Q: The target is phosphoribosylpyrophosphate synthetase from Chitinophagaceae: MQQNEMNTLSEVLENLKNRSCDVEFLWNENSLVAGGKNYEPQSLQIIKTYRFEGDSNPDDSAILYVLKTNDGVIGYSLDSYGANLNYDEAYNNFIRQIPISGHNEQLKFEL

The starting binder is an antibody Fv: VH: QVQLVQSGAEVKKPGASVKVSCKAFGYNFTNTKIHWVRQAPGQGLEWVGWIRIIAGKINYAQKFQGRVTMTRDTSISTAYMELSRLRSDDTAVYYCARSLGHGIILDIWGQGTMVTVSS VL: DIQMTQSPSSVSASVGDRVTIACRASESSYNFLNWYQQRPGKAPQLLIYATKKLQSGVPSRFSGSGSGTDFTLTINSLQPEDFATYYCQQFGESQNTFGGGTKLEIK

Computed backbone of the complex, before any changes:
């Protein structure tokens, strides 16, 4: 049986690197940026989301969004998950505006 | 109180290595990046690299590839930067600074660690 | 790589003056820029992020503006604590880029 839970962040990041999907989209307090370009929510799709739970401290939980741009770049944005001291309302509001990709696109991107 | 506290000043000879520590207080260390930025005497700021604390992913400025190693110990909320094969032009104050995991804004800075490289 | 040019490299001014510091990026691919203040003997501190947003605790006499390649930091009615060096900063995919700094000195 193939495991559908590559549960460690390290395993997910290595898999993304091996697939050349490891561009990191960074939050500049207004938009996500990569490769010298700014991306608005409508120029992005979330094609996969990974949640990583903290073992001994729930505040250590993380979430990774696999993103695809309208110009064909695939990469990720990585953030804190759940209620914690690092919560960023503006970033999370931006993420909520990003459309989730269609079913076929999600199936093509299985880790 | 959110803060970063760095180890004390170091004096080294050329060819040696130095390891600077950066301990975090008052925030979730694991879901952040620690950047290292240096400042030679009378000069501006120069970015050295960052480490993403969860999973330990690194990103070094090209200038420092092969000489810098960034590590962390999450059990004591501490990041480290080691610079090897020191030269006199590595004399600088070395700062650590935090960004949130998704971002690049350096919103919390350590007090700096003076590293002096002299014969 | 994006290069950041700050001007002037230094400026002398008096308490109560209005000062404008410029930062120019070599490319227009980044539309947002951060400013840091470094007082003598101290670590840099975030002052303005996303071009014009003030960090918590920063007085309203500080403002940022700009777009494309040209950005400015303005200090209205200088106070004694404002005499410091100011750095602009933009980020790239694999590295941060700082301007060369502008030292604001008391006249």
């Amino acid at each position: 049986m193939q495991q559908n839970e590559m549960n460690t962040l390290s395993e997910v990041l290595e898999n993304l690197k091996n697939r050349s999907c490891d561009v990191e989209f960074l939050w500049n307090e207004n938009s996500l940026v990569a490769g010298g370009k700014n991306y608005e929510p409508q120029s992005l799709q979330i094609i996969k989301t990974y949640r990583f739970e903290g073992d001994s401290n729930p505040d250590d939980s993380a979430i990774l969004y696999v993103l695809k741009t309208n110009d064909g770049v695939i990469g990720y944005s990585l953030d804190s998950y759940g209620a914690n001291l690092n919560y960023d309302e503006a970033y999370n509001n931006f993420i909520r505006q990003i459309p989730i990709s269609g079913h076929n696109e999600q199936l093509k991107f299985e880790l | 109180q959110v803060q970063l506290v760095q180890s004390g000043a170091e004096v080294k000879k050329p060819g040696a290595s130095v390891k600077v520590s950066c301990k975090a207080f008052g925030y979730n260390f694991t879901n952040t990046k620690i950047h290292w930025v240096r400042q030679a005497p009378g000069q501006g700021l120069e970015w050295v690299g960052w480490i993403r604390i969860i999973a330990g992913k690194i990103n070094y400025a090209q200038k420092f590839q092969g000489r810098v190693t960034m590590t962390r110990d999450t059990s004591i909320s501490t990041a480290y930067m080691e610079l090897s094969r020191l030269r006199s032009d590595d004399t600088a104050v070395y700062y650590c600074a935090r960004s949130l995991g998704h971002g690049i804004i350096l919103d919390i800075w350590g007090q700096g660690t003076m590293v002096t490289v002299s014969s | 790589d994006i290069q950041m040019t700050q001007s002037p490299s230094s400026v002398s001014a008096s308490v109560g003056d209005r000062v404008t510091i410029a930062c120019r990026a070599s490319e227009s691919s980044y539309n947002f820029l951060n400013w840091y203040q470094q007082r003598p003997g101290k670590a840099p501190q975030l002052l303005i992020y996303a071009t014009k947003k003030l960090q918590s605790g920063v007085p309203s006499r500080f403002s940022g503006s700009g777009s494309g390649t040209d950005f400015t930091l303005t200090i209205n009615s200088l106070q004694p604590e404002d005499f410091a060096t100011y750095y602009c900063q933009q980020f790239g995919e694999s590295q941060n880029t700082f301007g060369g700094g502008t030292k604001l000195e008391i006249k």

What does the site look like?

A: It combines hydrophobic target residues, including L9, L13, L26, W27 and L78, with acidic ones such as E24, D60, D79 and D88. Binder residues carry HC or LC for heavy or light chain, and numbering is sequential along each chain. All structures here are modeled, so every binding effect is a prediction, not a measurement.

Q: Quick check on HC G26Y + LC N31D: gain, loss, or wash?

A: A predicted loss. HC G26 in CDR-H1 only grazes target L85, as LC N31 in CDR-L1 does target N38. The variant has no reliable pose, and such marginal contacts don't explain the decline.

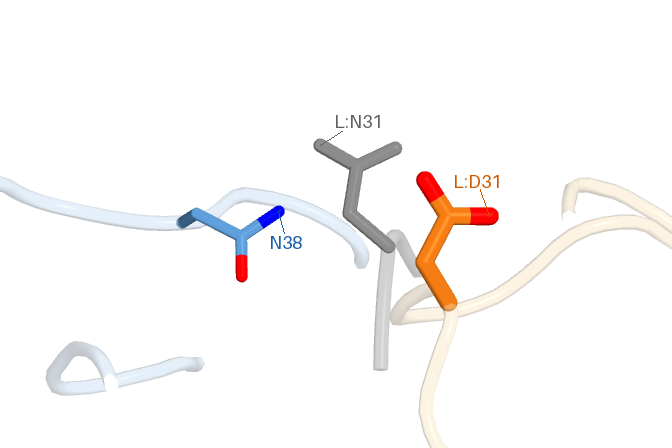
LC N31D beside target N38, with the old side chain gray, the new one orange and the target blue. Only one of the repeated predictions is pictured each time, with dashes for its possible hydrogen bonds; the text goes by what most predictions agree on, which may be fewer bonds.

Q: If we make HC H102F + LC F32Y, do we lose affinity?

A: Yes, predicted affinity falls. HC H102 in CDR-H3 rests against target W27 and Y91 and hydrogen-bonds to D79 and D88, while LC F32 meets target N28 and N30. The new pose is uncertain. Phenylalanine cannot make those side-chain hydrogen bonds, though either replacement could be responsible.

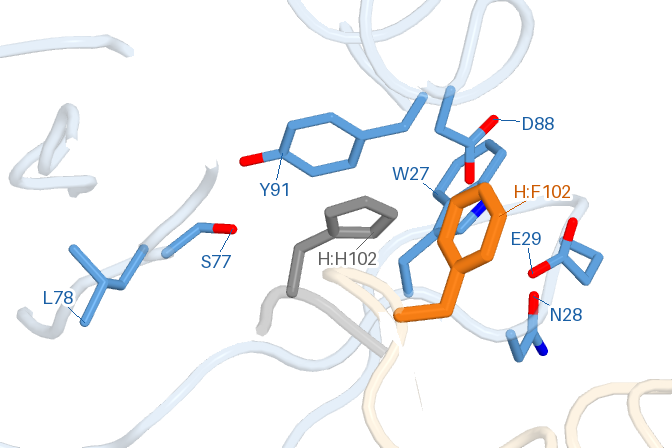
HC H102F overlaid on the incumbent's pose, near target W27, D88 and Y91.

Q: What consequence does HC H102D + HC I104V have for binding?

A: Modeled binding becomes weaker, with no dependable pose. Aspartate would bring negative charge toward target D79 and D88, and valine shortens a side chain that touches target L26. Both are plausible costs.

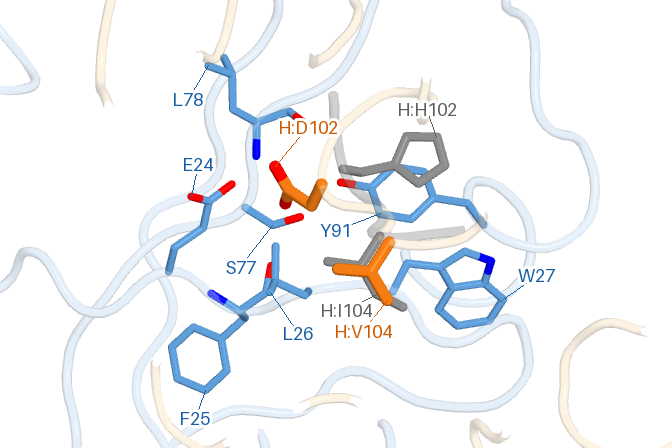
HC H102D + HC I104V overlaid on the incumbent's pose, near target L26, W27 and Y91.

Q: Does HC N28K + HC I54F bring stronger binding than the incumbent's?

A: No, predicted binding is about the same, so the starting design stays. HC K28 trades hydrogen bonds with target D59, D60 and N86 for a salt bridge to D59. In CDR-H2, HC F54 keeps target L9 and adds F52, D60, S61 and A62. Meanwhile HC N31 loses its hydrogen bonds to the target backbone, so gains and losses may cancel.

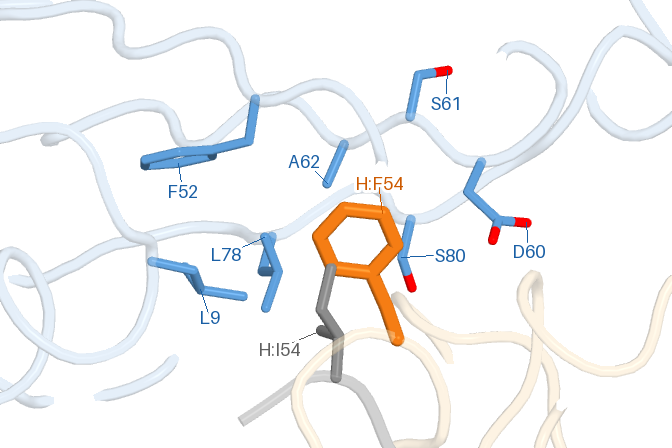
HC I54F among target L9, F52, D60, S61 and A62.

Q: Up, down, or flat: how does HC G103K + LC Y30R affect binding?

A: Down, by prediction. HC G103 brushes target L26 and W27, and LC Y30 lies against target G36. Without a trustworthy new pose the cause is unclear, but extra positive charge doesn't automatically suit this acidic site.

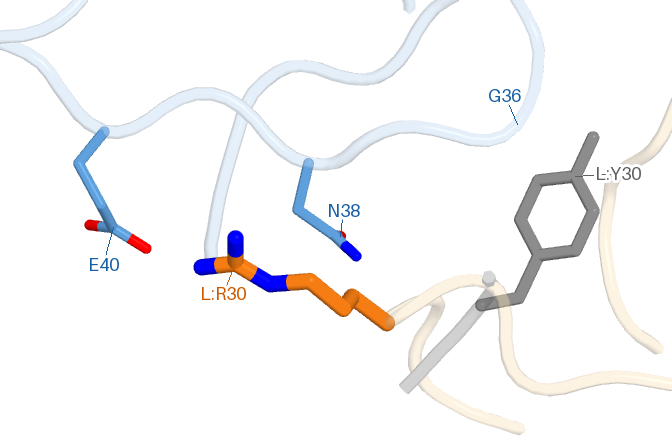
LC Y30R overlaid on the incumbent's pose, near target G36, N38 and E40.

Q: Does HC H102D + LC E93Y disrupt association with the target?

A: Yes, association is predicted to weaken. LC E93 in CDR-L3 only skims target V23 and G35, and the variant cannot be placed confidently. Both rounds containing HC D102 fare worse, consistent with repulsion from target D79 and D88, though neither isolates it.

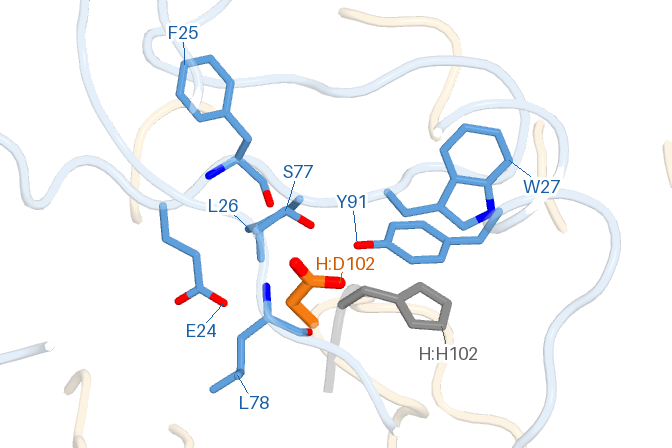
HC H102D overlaid on the incumbent's pose, near target W27, L78 and Y91.

Q: Is HC H102K + HC G103S a gain, a loss, or a wash?

A: A predicted gain, and the pair enters the incumbent. HC K102 keeps the packing against target W27 and Y91 and the backbone hydrogen bond to W27, while forming salt bridges with D79 and D88. HC S103 hardly touches the target. Lysine's long chain and charged tip seem suited to this aromatic, acidic spot, but the replacements come together and contacts shift elsewhere too.

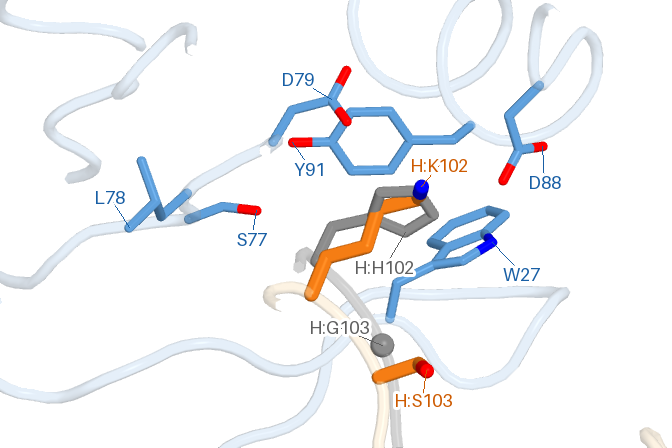
HC H102K + HC G103S with target W27, D79, D88 and Y91.

Q: If we make HC R52K, do we lose affinity?

A: Yes, computed affinity falls sharply. HC R52 in CDR-H2 forms a salt bridge with target E24 and leans on L78; the lysine variant has no convincing pose. Since the charge is retained, arginine's reach or its flat, hydrogen-bonding head probably matters.

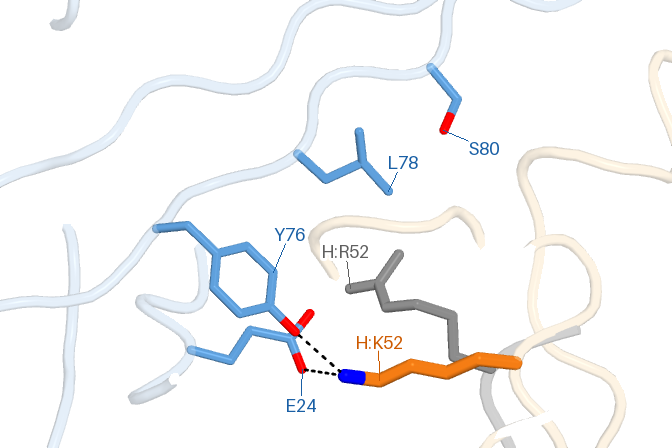
HC R52K near target E24, Y76 and L78.

Q: What does HC K102G do to binding?

A: Binding is expected to become much weaker, and no clear pose emerges. Glycine removes the side chain that lies along target W27 and Y91 and pairs with D79 and D88. As a lone replacement, it ties the loss to this position, though added loop flexibility may contribute.

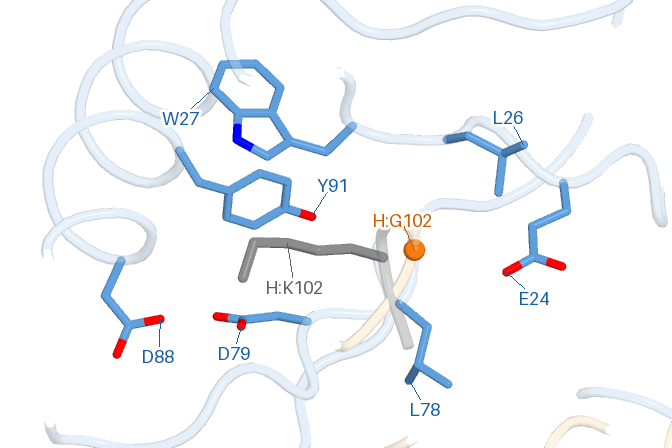
HC K102G with target W27, D79, D88 and Y91.

Q: Does HC K102H + LC F91Y bind more strongly than the incumbent?

A: No, predicted binding weakens greatly, leaving the pose unresolved. Histidine, usually neutral, would give up the salt bridges to target D79 and D88. Tyrosine adds a hydroxyl where LC F91 in CDR-L3 meets target L26. Their shares of the loss can't be separated.

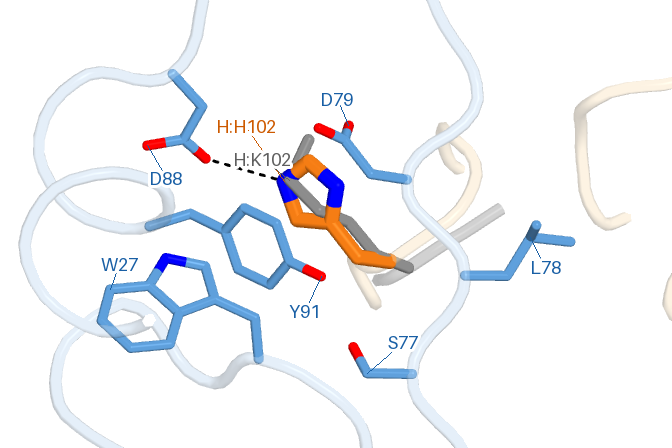
HC K102H near target W27, D79, D88 and Y91.

Q: Up, down, or flat for HC N31S + HC K102Y?

A: Far down in the predictions, with no reliable pose. Tyrosine cannot replace lysine's charge beside target D79 and D88. The shorter serine might also lose HC N31's hydrogen bond to the target D59 backbone and its contact with target S80.

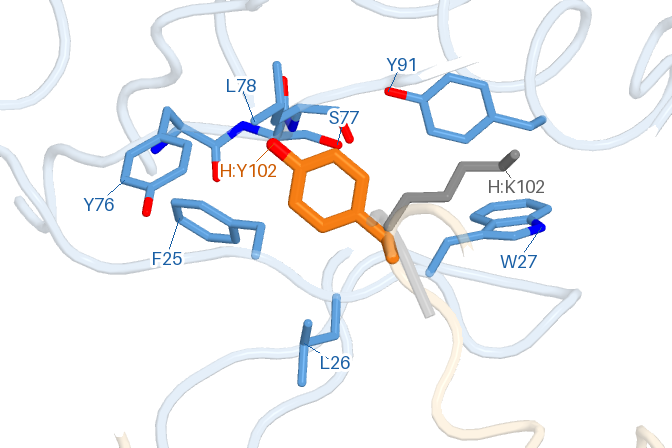
HC K102Y overlaid on the incumbent's pose, near target W27, L78 and Y91.

Q: Does HC N31L disrupt association?

A: No, modeled association is strongly promoted, and this becomes the incumbent. This CDR-H1 position gives up its hydrogen bond to the target D59 backbone, keeps target S80 and adds packing against D60 and A62. HC N28 also loses its bond to target D59. A snug nonpolar fit seems worth more here than hydrogen bonds for which water can compete.

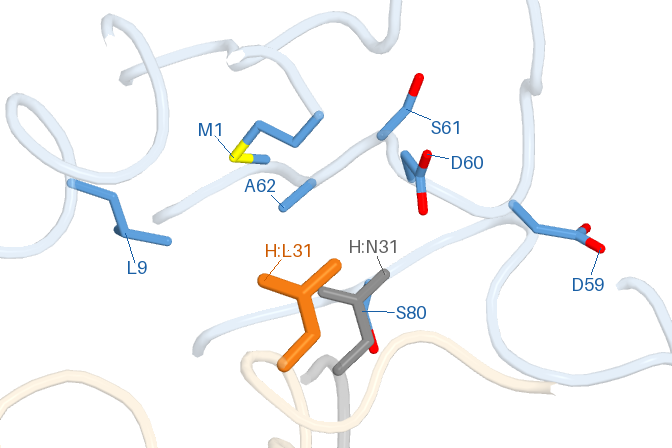
HC N31L among target D59, D60, A62 and S80.

Q: Quick check on HC I54F + LC Y30T: gain, loss, or wash?

A: A large predicted loss. HC F54 retains target L9 and L13 but exchanges S10 for L78. LC T30 drops the tyrosine's contacts with target V33 and G36, instead touching N38 and making a backbone hydrogen bond to N28. HC I54F appears earlier in a neutral pair, which casts suspicion on LC Y30T, but the phenylalanine sits differently here.

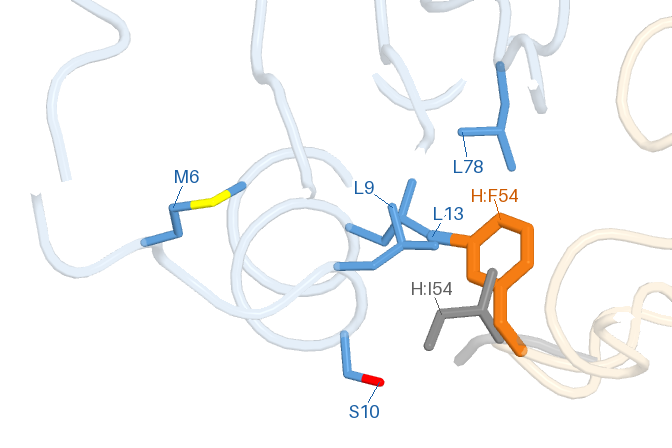
HC I54F near target L9, S10, L13 and L78.

Q: If we make HC I104L + LC F91R, do we lose affinity?

A: Yes, predicted affinity falls. HC L104 still touches target L26, whereas LC R91 loses that contact and finds no steady partner. HC R52 also leaves target L78, and LC Y30 loses target V33. An unpaired charge replacing a hydrophobic contact is a plausible cause, though not an isolated one.

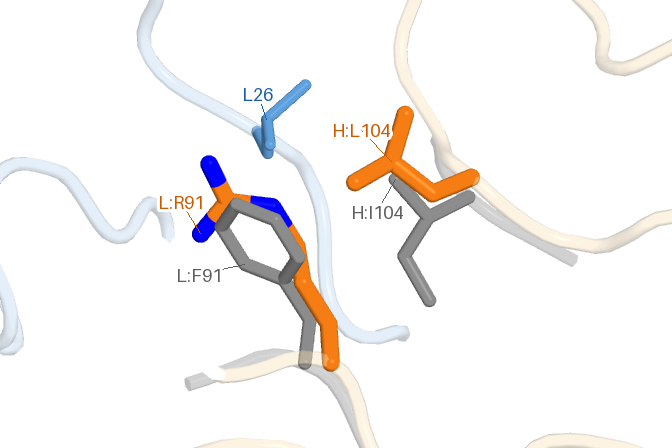
HC I104L + LC F91R beside target L26.

Q: What consequence does HC K33R + HC G101L have for binding?

A: Predicted binding becomes stronger, and both are kept. HC R33 preserves the salt bridge to target E24, and HC L101 packs against target L78, which glycine only grazes. HC K57 now pairs with target E24 too, HC R52 shifts from target L78 to L13, and HC I104 loses target L26. Fuller packing, better charge pairing or both could explain the gain.

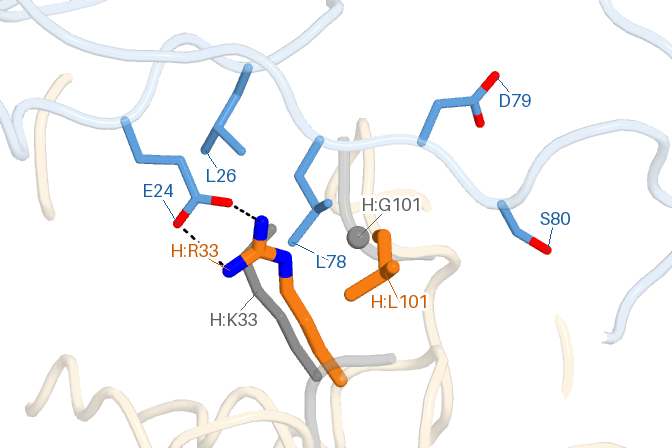
HC K33R + HC G101L with target E24, L26 and L78.

Q: Which design comes out best overall?

A: The one carrying HC N31L + HC K33R + HC G101L + HC H102K + HC G103S. It is predicted to bind far better than the start, with a confidently modeled interface.

Its sequence is: VH: QVQLVQSGAEVKKPGASVKVSCKAFGYNFTLTRIHWVRQAPGQGLEWVGWIRIIAGKINYAQKFQGRVTMTRDTSISTAYMELSRLRSDDTAVYYCARSLLKSIILDIWGQGTMVTVSS VL: DIQMTQSPSSVSASVGDRVTIACRASESSYNFLNWYQQRPGKAPQLLIYATKKLQSGVPSRFSGSGSGTDFTLTINSLQPEDFATYYCQQFGESQNTFGGGTKLEIK

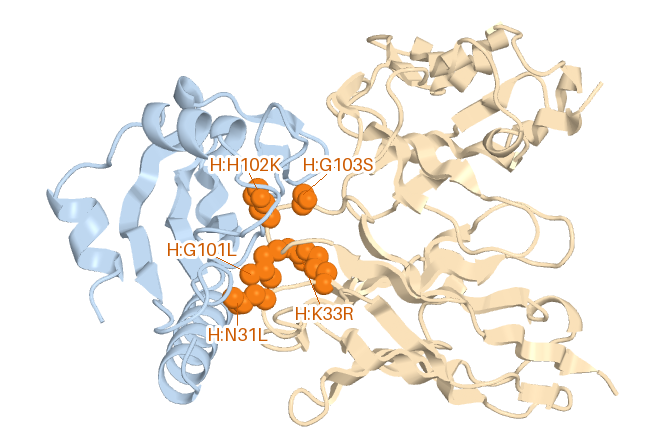
The final complex, with the target pale blue, the binder pale orange and side chains that differ from the start as orange spheres.

Q: So what does this target want from a binder?

A: The predictions favor precisely placed positive charge with nonpolar packing around it. Lysine at HC 102 reaches target D79 and D88 while lying against W27 and Y91. HC R33, HC R52 and HC K57 gather around target E24, and lysine is a poor substitute at HC 52.

Leucine at HC 31, against target M6, D60, A62 and S80, is the clearest single improvement. HC L101 covers target L78, although its benefit is seen only together with HC R33. HC I54 meets target L9 and L13, and the aromatic LC Y30, LC F32 and LC F91 line the target loop around N28.

The predictions argue against glycine at HC 102 and, on evidence from paired replacements only, against acidic or aromatic residues there and against changing those LC aromatics. Added charge or bulk alone is not enough: the favored side chains have an acid to pair with or a surface to fit.